Researcher: The target is a WGR domain-containing protein from Fructobacillus: MANEADIRAIVQTIEPLFKKLHNTLYEIILVDIEKKQTINVFFEWGRIGHATISRQVKAVSYRSEQEKASFLKALKAKTPLPISWQ

The starting nanobody, numbered sequentially along its chain, is: QVQLVEYGGGSVQAGGYLRLSCVASGSIDSFLYVGWYRQAPGKERELVASITSWDDIYYADSVKGRFTISRDNAKNTVYLQMNSLKPEDTAVYYCAAVPPRRLSKIYWGQGTQVTVSS

Computed backbone of the complex, before any changes:
Amino acid sequence: MANEADIRAIVQTIEPLFKKLHNTLYEIILVDIEKKQTINVFFEWGRIGHATISRQVKAVSYRSEQEKASFLKALKAKTPLPISWQ
Amino acid sequence: QVQLVEYGGGSVQAGGYLRLSCVASGSIDSFLYVGWYRQAPGKERELVASITSWDDIYYADSVKGRFTISRDNAKNTVYLQMNSLKPEDTAVYYCAAVPPRRLSKIYWGQGTQVTVSS
């Protein structure tokens, strides 16, 4: 399934960036571009109280709301990181 | 808006214990980070313990083995169990929280006094 490949790519791209420093926060931000039926996936991090760094790690296409929901569920299952919509 | 309120402060003798609570309310239903800080008179505010939404826990060396941080997400509450208290633990204790999508934004409580007498 393309969904599994997309999840794997996201996790593999984030892994070297998620250094788990105690003074640094990390999160995944999803941006839904409805006109394109595409979710832009960002990894964001920053020292507490400082400006964040944001890197787009993947763009994921969907054909229905069910596919979007399935992608979110699968991503949540593969990472402990908080995931938020923008 | 987000509001944080600390509970559980008070006065105890050295060797005693206290349990602090940080209760969150308002427009935020989750936090990426909650930290307990303390500030004694004339000193800078220092991080004592923290917990992230992915369960990364930190303790300052001065409290390791004596303090335990935990959370109850259903109640939007973070706890600090303080055991084997020492006079050096005397301070105003503050909770601070960082919400999702606003990693540069820190919300602070008003603080609760902890006094440990010898």

Modeller: All structures and binding outcomes here are computed predictions, not laboratory measurements.

Researcher: The first variant combines Y58I in CDR2 with R101H and S104K in CDR3. Tyr58 rests on target His22, Arg101 contacts target Glu27, Ile29 and Ser84, and Ser104 grazes target Gly49 and His50. Should this combination be avoided?

Modeller: Yes, predicted binding drops. No reliable pose emerges to show which mutation is responsible. The starting design remains the template, the sequence that receives further mutations.

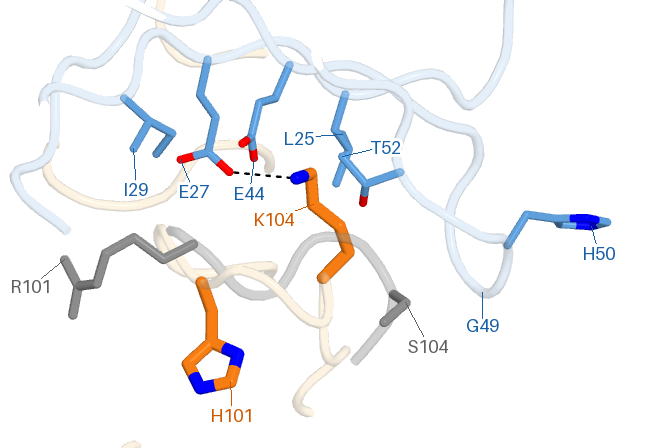
R101H and S104K near target Glu27, Ile29, Gly49 and His50, with old side chains gray, new ones orange and target residues blue. Only one of the repeated predictions is pictured each time, with dashes for its possible hydrogen bonds; the description keeps to bonds found in a majority of the models.

Researcher: Leu32 in CDR1 lies against target Glu27 and Pro82. Suppose I claim L32H makes a better binder. Do you agree?

Modeller: I disagree; it is predicted to bind worse, so Leu32 stays. The placement becomes uncertain, perhaps because a polar ring substitutes poorly for aliphatic packing.

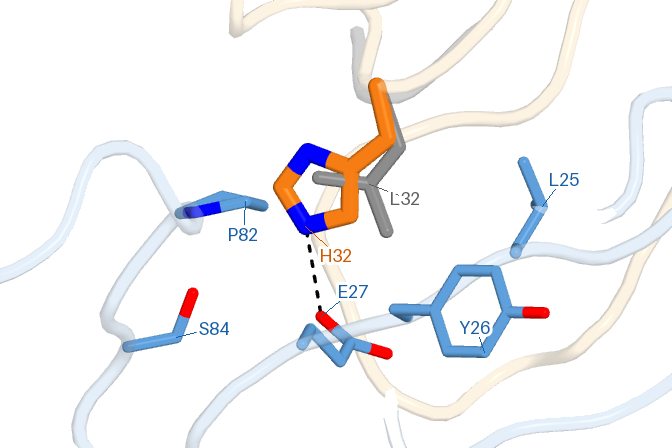
L32H beside target Leu25, Glu27 and Pro82.

Researcher: Trp54 in CDR2 meets target Phe18, Leu25, Tyr26 and Pro80 through Pro82, while Ile106 in CDR3 meets target Ile48 and Gly49. Is W54Y with I106L favourable or unfavourable?

Modeller: Favourable in the prediction, and this becomes the template. Tyr54 keeps those neighbours except Leu25 and hydrogen-bonds to the backbone of target Tyr26. Leu106 retains only target Ile48. An aromatic ring with a bonding hydroxyl may explain the gain, though neither mutation is isolated.

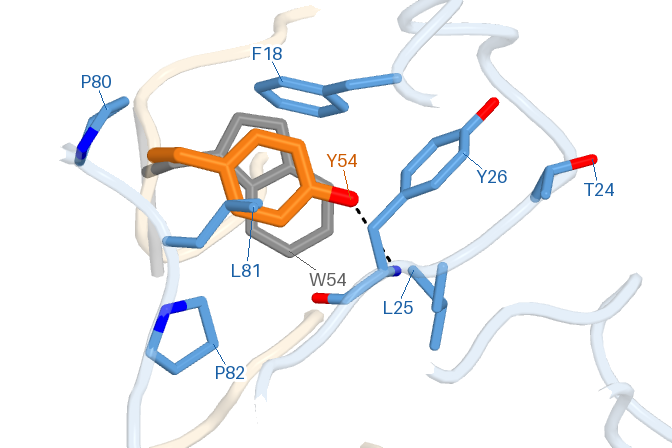
W54Y among target Phe18, Tyr26, Pro80, Leu81 and Pro82.

Researcher: Leu106 now sits on target Ile48. Does L106Y improve binding?

Modeller: No, it is a predicted regression, and leucine is kept. Tyr106 still meets target Ile48, and binder Leu103 even gains a backbone hydrogen bond with target Gly49, so the contacts leave the loss unexplained.

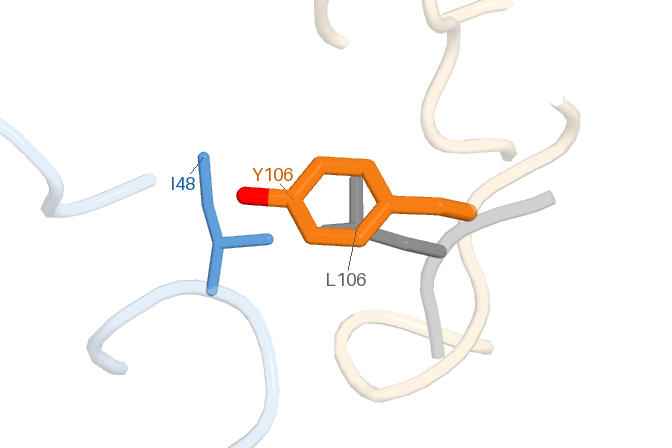
L106Y next to target Ile48.

Researcher: Next come S53A in CDR2 and R101Y and R102M in CDR3. Ser53 brushes target Pro82, and Arg102 brushes target Glu27. Arg101 touches target Ser84 and hydrogen-bonds with target Glu27 and Trp85. Is affinity gained or lost?

Modeller: Predicted affinity is lost, so the template stands. Ala53 settles against target Pro82, and Met102 remains peripheral. Tyr101 keeps its backbone bond to target Glu27 but trades target Ser84 and Trp85 for Ile29 and Gln86. That may be a poor exchange, although the other mutations could contribute.

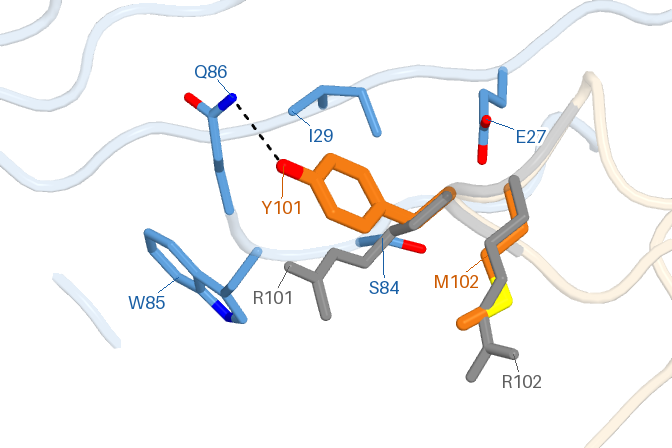
R101Y and R102M near target Glu27, Ile29, Trp85 and Gln86.

Researcher: Would you expect L32A, at the leucine touching target Glu27 and Pro82, to destabilise the complex?

Modeller: Yes, the modelled complex is greatly destabilised, and the variant is dropped. It has no dependable pose. A methyl group is probably too small to replace leucine's packing.

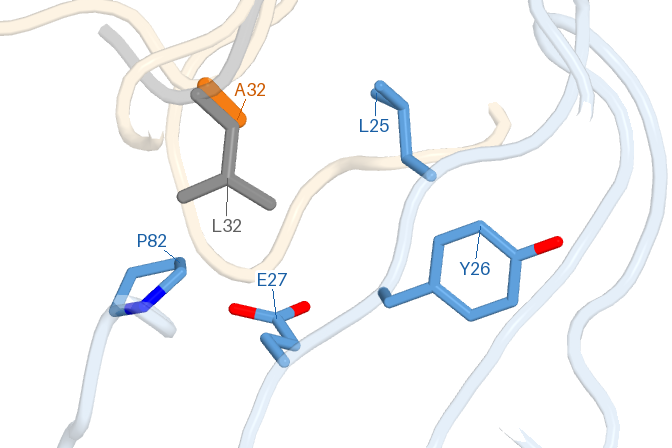
L32A beside target Leu25, Glu27 and Pro82.

Researcher: R101Q changes only the arginine contacting target Glu27, Ser84 and Trp85. Should it be avoided?

Modeller: Yes, computed binding drops, so Arg101 stays. Gln101 preserves those contacts and adds target Ile29, but binder Tyr54 loses its hydrogen bond to target Tyr26. The cost may lie there or in the missing positive charge.

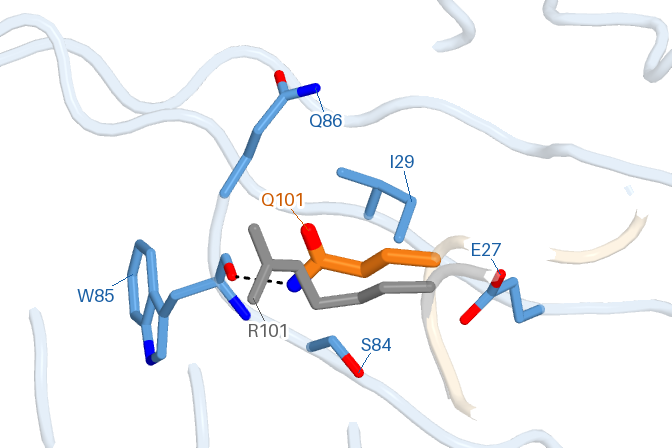
R101Q with target Glu27, Ile29, Ser84 and Trp85.

Researcher: Binder Tyr58 touches target His22. In CDR3, Val98 touches target Leu25, and Leu103 touches target Leu25, Glu27 and Trp45. Would you agree that Y58A, V98I and L103I together bind better?

Modeller: I disagree; predicted binding is far worse, and none is kept. Ile98 adds target Ile48, but Ala58 loses target His22 and Ile103 loses target Glu27. Binder Tyr54 also gives up target Pro82 and its bond to target Tyr26. These losses plausibly add up, with no single mutation clearly to blame.

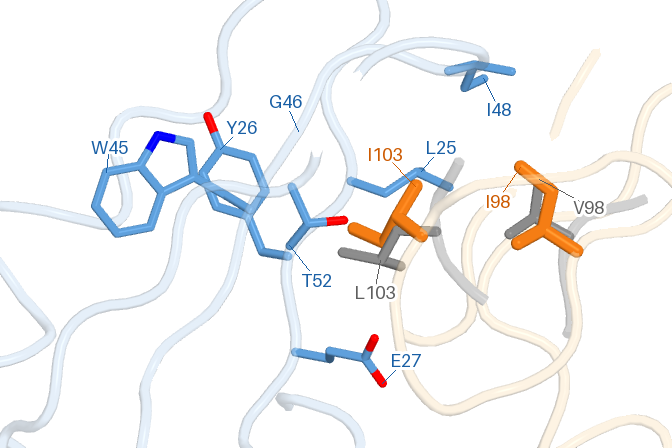
L103I and V98I near target Leu25, Glu27, Trp45 and Ile48.

Researcher: L32I moves the branch point of the side chain lying on target Glu27 and Pro82. Is that favourable or unfavourable?

Modeller: Favourable, as modelled, and Ile32 joins the template. It holds both contacts and also reaches target Leu25. Given the histidine and alanine results, this spot seems to prefer a substantial aliphatic group, with isoleucine's shape fitting better.

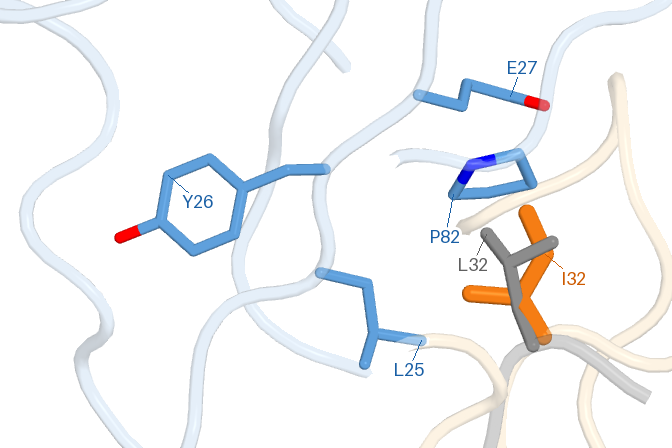
L32I beside target Leu25, Glu27 and Pro82.

Researcher: Binder Arg101 contacts target Glu27 and Ser84, while Ser104 skims target Gly49, His50 and Thr52. Is R101G with S104K an improvement?

Modeller: No, it is a computed regression, leaving the template unchanged. Binder Lys104 and Arg102 form salt bridges with target Glu27 and Glu44, respectively. However, Gly101 loses target Ser84, and binder Leu103 leaves target Leu25, Glu27 and Trp45. The new charge pairs apparently cannot repay the lost packing.

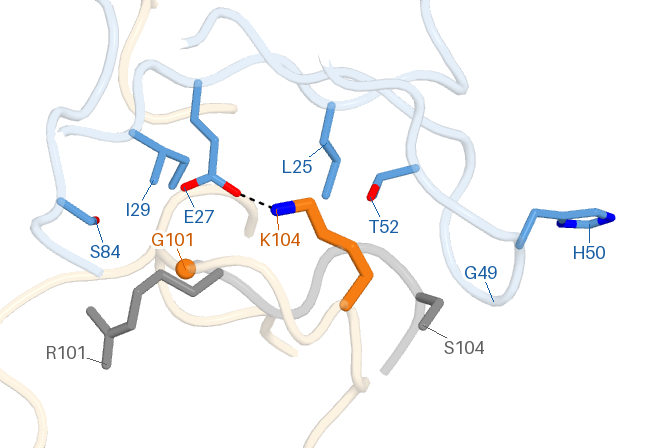
S104K and R101G near target Leu25, Glu27, Thr52 and Ser84.

Researcher: Binder Ser53 only brushes target Pro82. Does S53D gain or lose affinity?

Modeller: It loses predicted affinity, so serine remains. Asp53 makes only glancing contact with target Pro80 and Pro82. Placing a charge beside nonpolar rings without a partner may be the penalty.

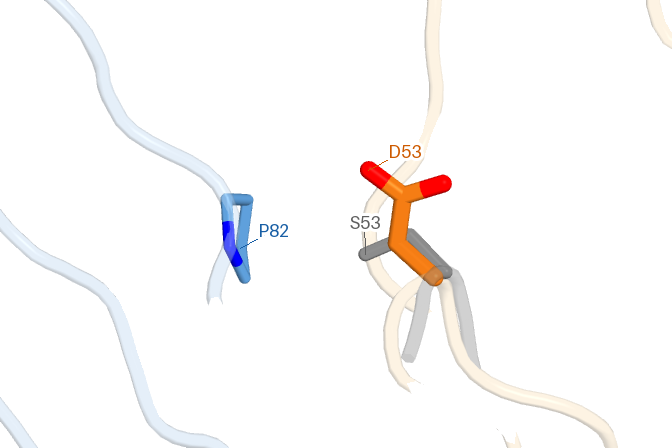
S53D next to target Pro82.

Researcher: Binder Tyr54 nestles among target Phe18, Tyr26 and Pro80 through Pro82, and Pro100 in CDR3 grazes target Glu27 and Ser84. Would you expect Y54G with P100G to destabilise the complex?

Modeller: Yes, severe destabilisation is predicted, and both are discarded. No convincing bound arrangement appears. Removing the aromatic ring and loosening the loops with glycine could both matter.

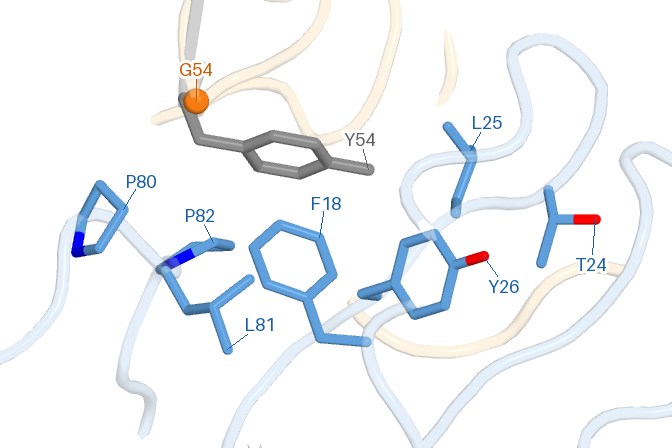
Y54G, laid onto the earlier design's pose, among target Phe18, Tyr26 and Pro82.

Researcher: Binder Tyr58 leans on target His22. Should Y58N be avoided?

Modeller: No, it boosts predicted binding and enters the template. Asn58 still touches target His22, which now hydrogen-bonds with binder Asp56. Binder Ser104 gains a backbone bond with target Gly49, although Ile32 loses target Leu25 and Leu103 loses target Thr52. The smaller polar side chain may let Asp56 approach the histidine.

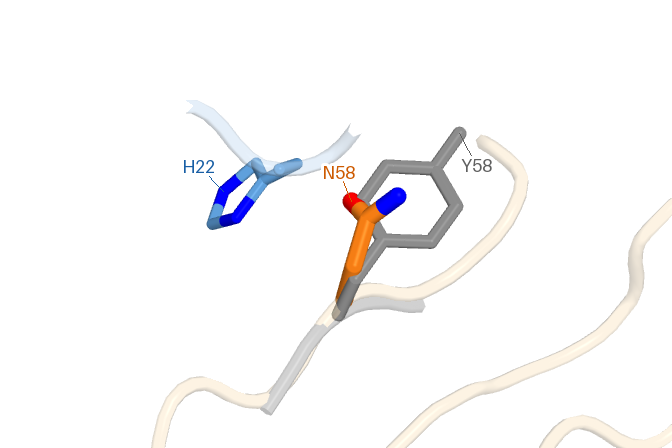
Y58N next to target His22.

Researcher: Phe31 in CDR1 has no consistent target contact, binder Pro100 grazes target Glu27 and Ser84, and Ser104 has that bond with target Gly49. My claim is that F31L, P100T and S104N together beat the template. Agree or disagree?

Modeller: Agree; the variant is predicted to bind better and becomes the template. Thr100 packs against target Pro82, and binder Ile32 swaps target Glu27 for Leu25. Leu31 stays off the interface, while Asn104 loses the backbone bond. The new packing may help, but the credit cannot be divided.

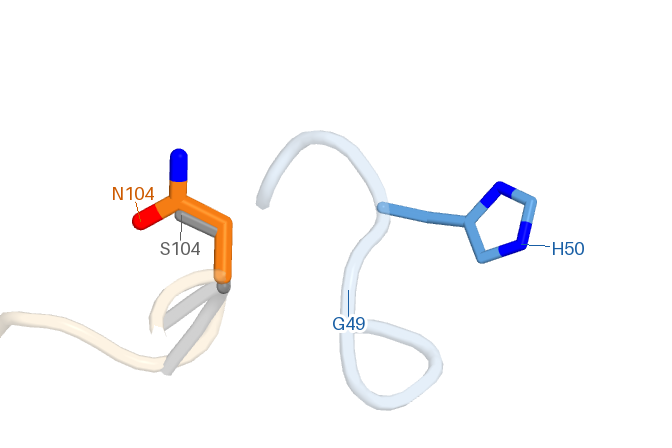
S104N near target Gly49 and His50.

Researcher: Asp56 in CDR2 bonds to target His22, Thr100 meets target Pro82, and Asn104 skims target Gly49, His50 and Thr52. Are D56S, T100N and N104S together favourable or unfavourable?

Modeller: Strongly unfavourable in the prediction, so the template holds. Without a trustworthy pose, I can only suspect disruption at target His22 or Pro82, since earlier templates accommodate Ser104.

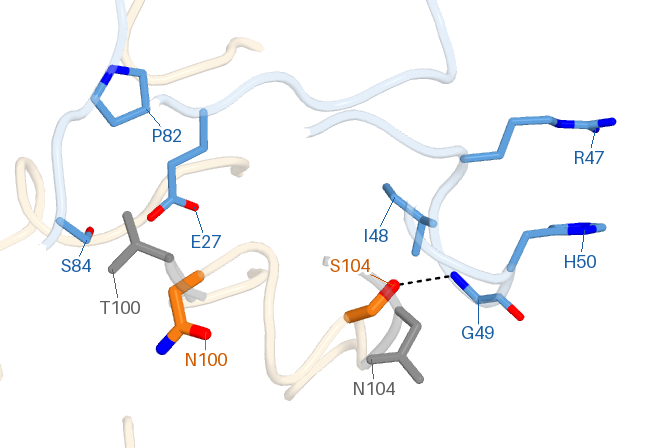
N104S and T100N near target Gly49, His50 and Pro82.

Researcher: Binder Val98 rests on target Leu25. Does V98L improve binding?

Modeller: No, it is a large predicted regression, and valine stays. Leu98 hardly reaches target Leu25, and the nanobody shifts. Hydrogen bonds form to target His22, Thr24 and Glu27, but binder Thr100 loses target Pro82, and Arg101 loses target Ser84 and Trp85. The longer side chain probably fits the original arrangement poorly.

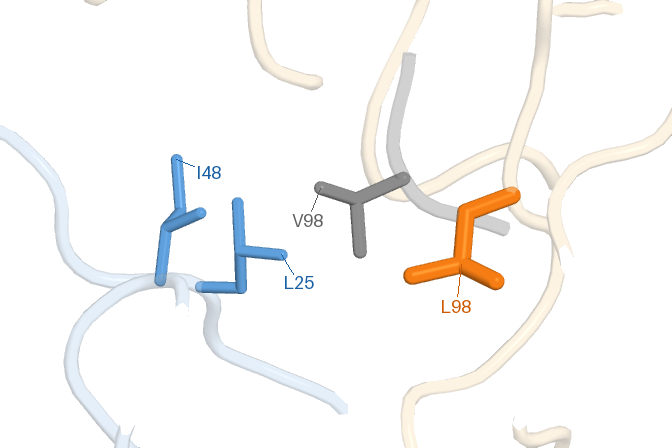
V98L beside target Leu25 and Ile48.

Researcher: In CDR2, Asp56 hydrogen-bonds to target His22, which Ile57 lightly touches. Does D56N with I57T gain or lose affinity?

Modeller: It loses computed affinity and is set aside. Asn56 bonds to the backbone of target Lys20 instead, and Thr57 makes no lasting contact. The histidine may prefer a carboxylate partner, though I57T could also contribute.

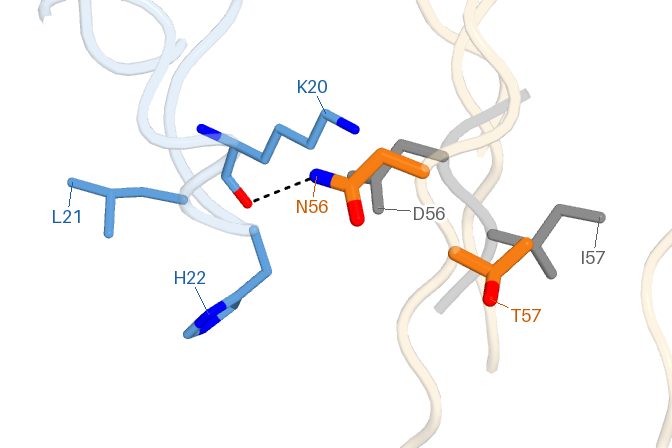
D56N and I57T near target Lys20, Leu21 and His22.

Researcher: Which design comes out best overall?

Modeller: The one carrying F31L, L32I, W54Y, Y58N, P100T, S104N and I106L. It has a confidently modelled interface and is predicted to bind far better than the start: QVQLVEYGGGSVQAGGYLRLSCVASGSIDSLIYVGWYRQAPGKERELVASITSYDDINYADSVKGRFTISRDNAKNTVYLQMNSLKPEDTAVYYCAAVPTRRLNKLYWGQGTQVTVSS

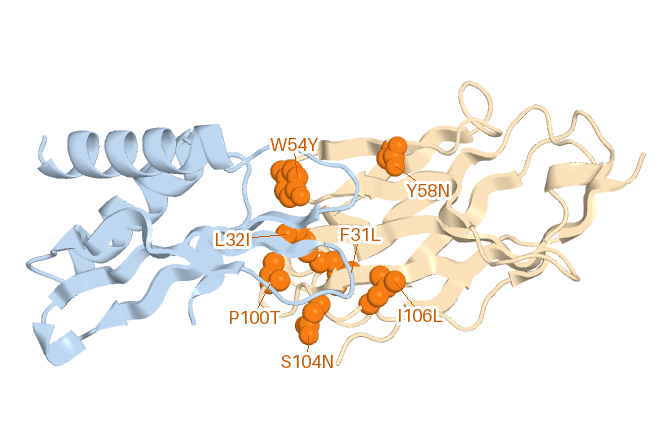
The final complex, with the target pale blue, the binder pale orange and side chains that differ from the start as orange spheres.

Researcher: What does this target want from a binder?

Modeller: The predictions favour closely fitted hydrophobic packing. Binder Ile32, Tyr33, Val98 and Leu103 surround target Leu25, while binder Tyr33 and Leu106 cover target Ile48. Shape matters, with isoleucine preferred at 32 and compact valine at 98.

They also favour an aromatic Tyr54 that bonds to the backbone of target Tyr26, small polar Asp56 and Asn58 beside target His22, and Arg101 along target Glu27, Ser84 and Trp85. Thr100 adds contact with target Pro82, although the evidence at binder positions 54, 56, 100 and 103 comes only from combined mutations.

They disfavour alanine or histidine at 32, aspartate at 53, leucine at 98, glutamine at 101 and tyrosine at 106, as well as salt bridges gained at the expense of the central packing.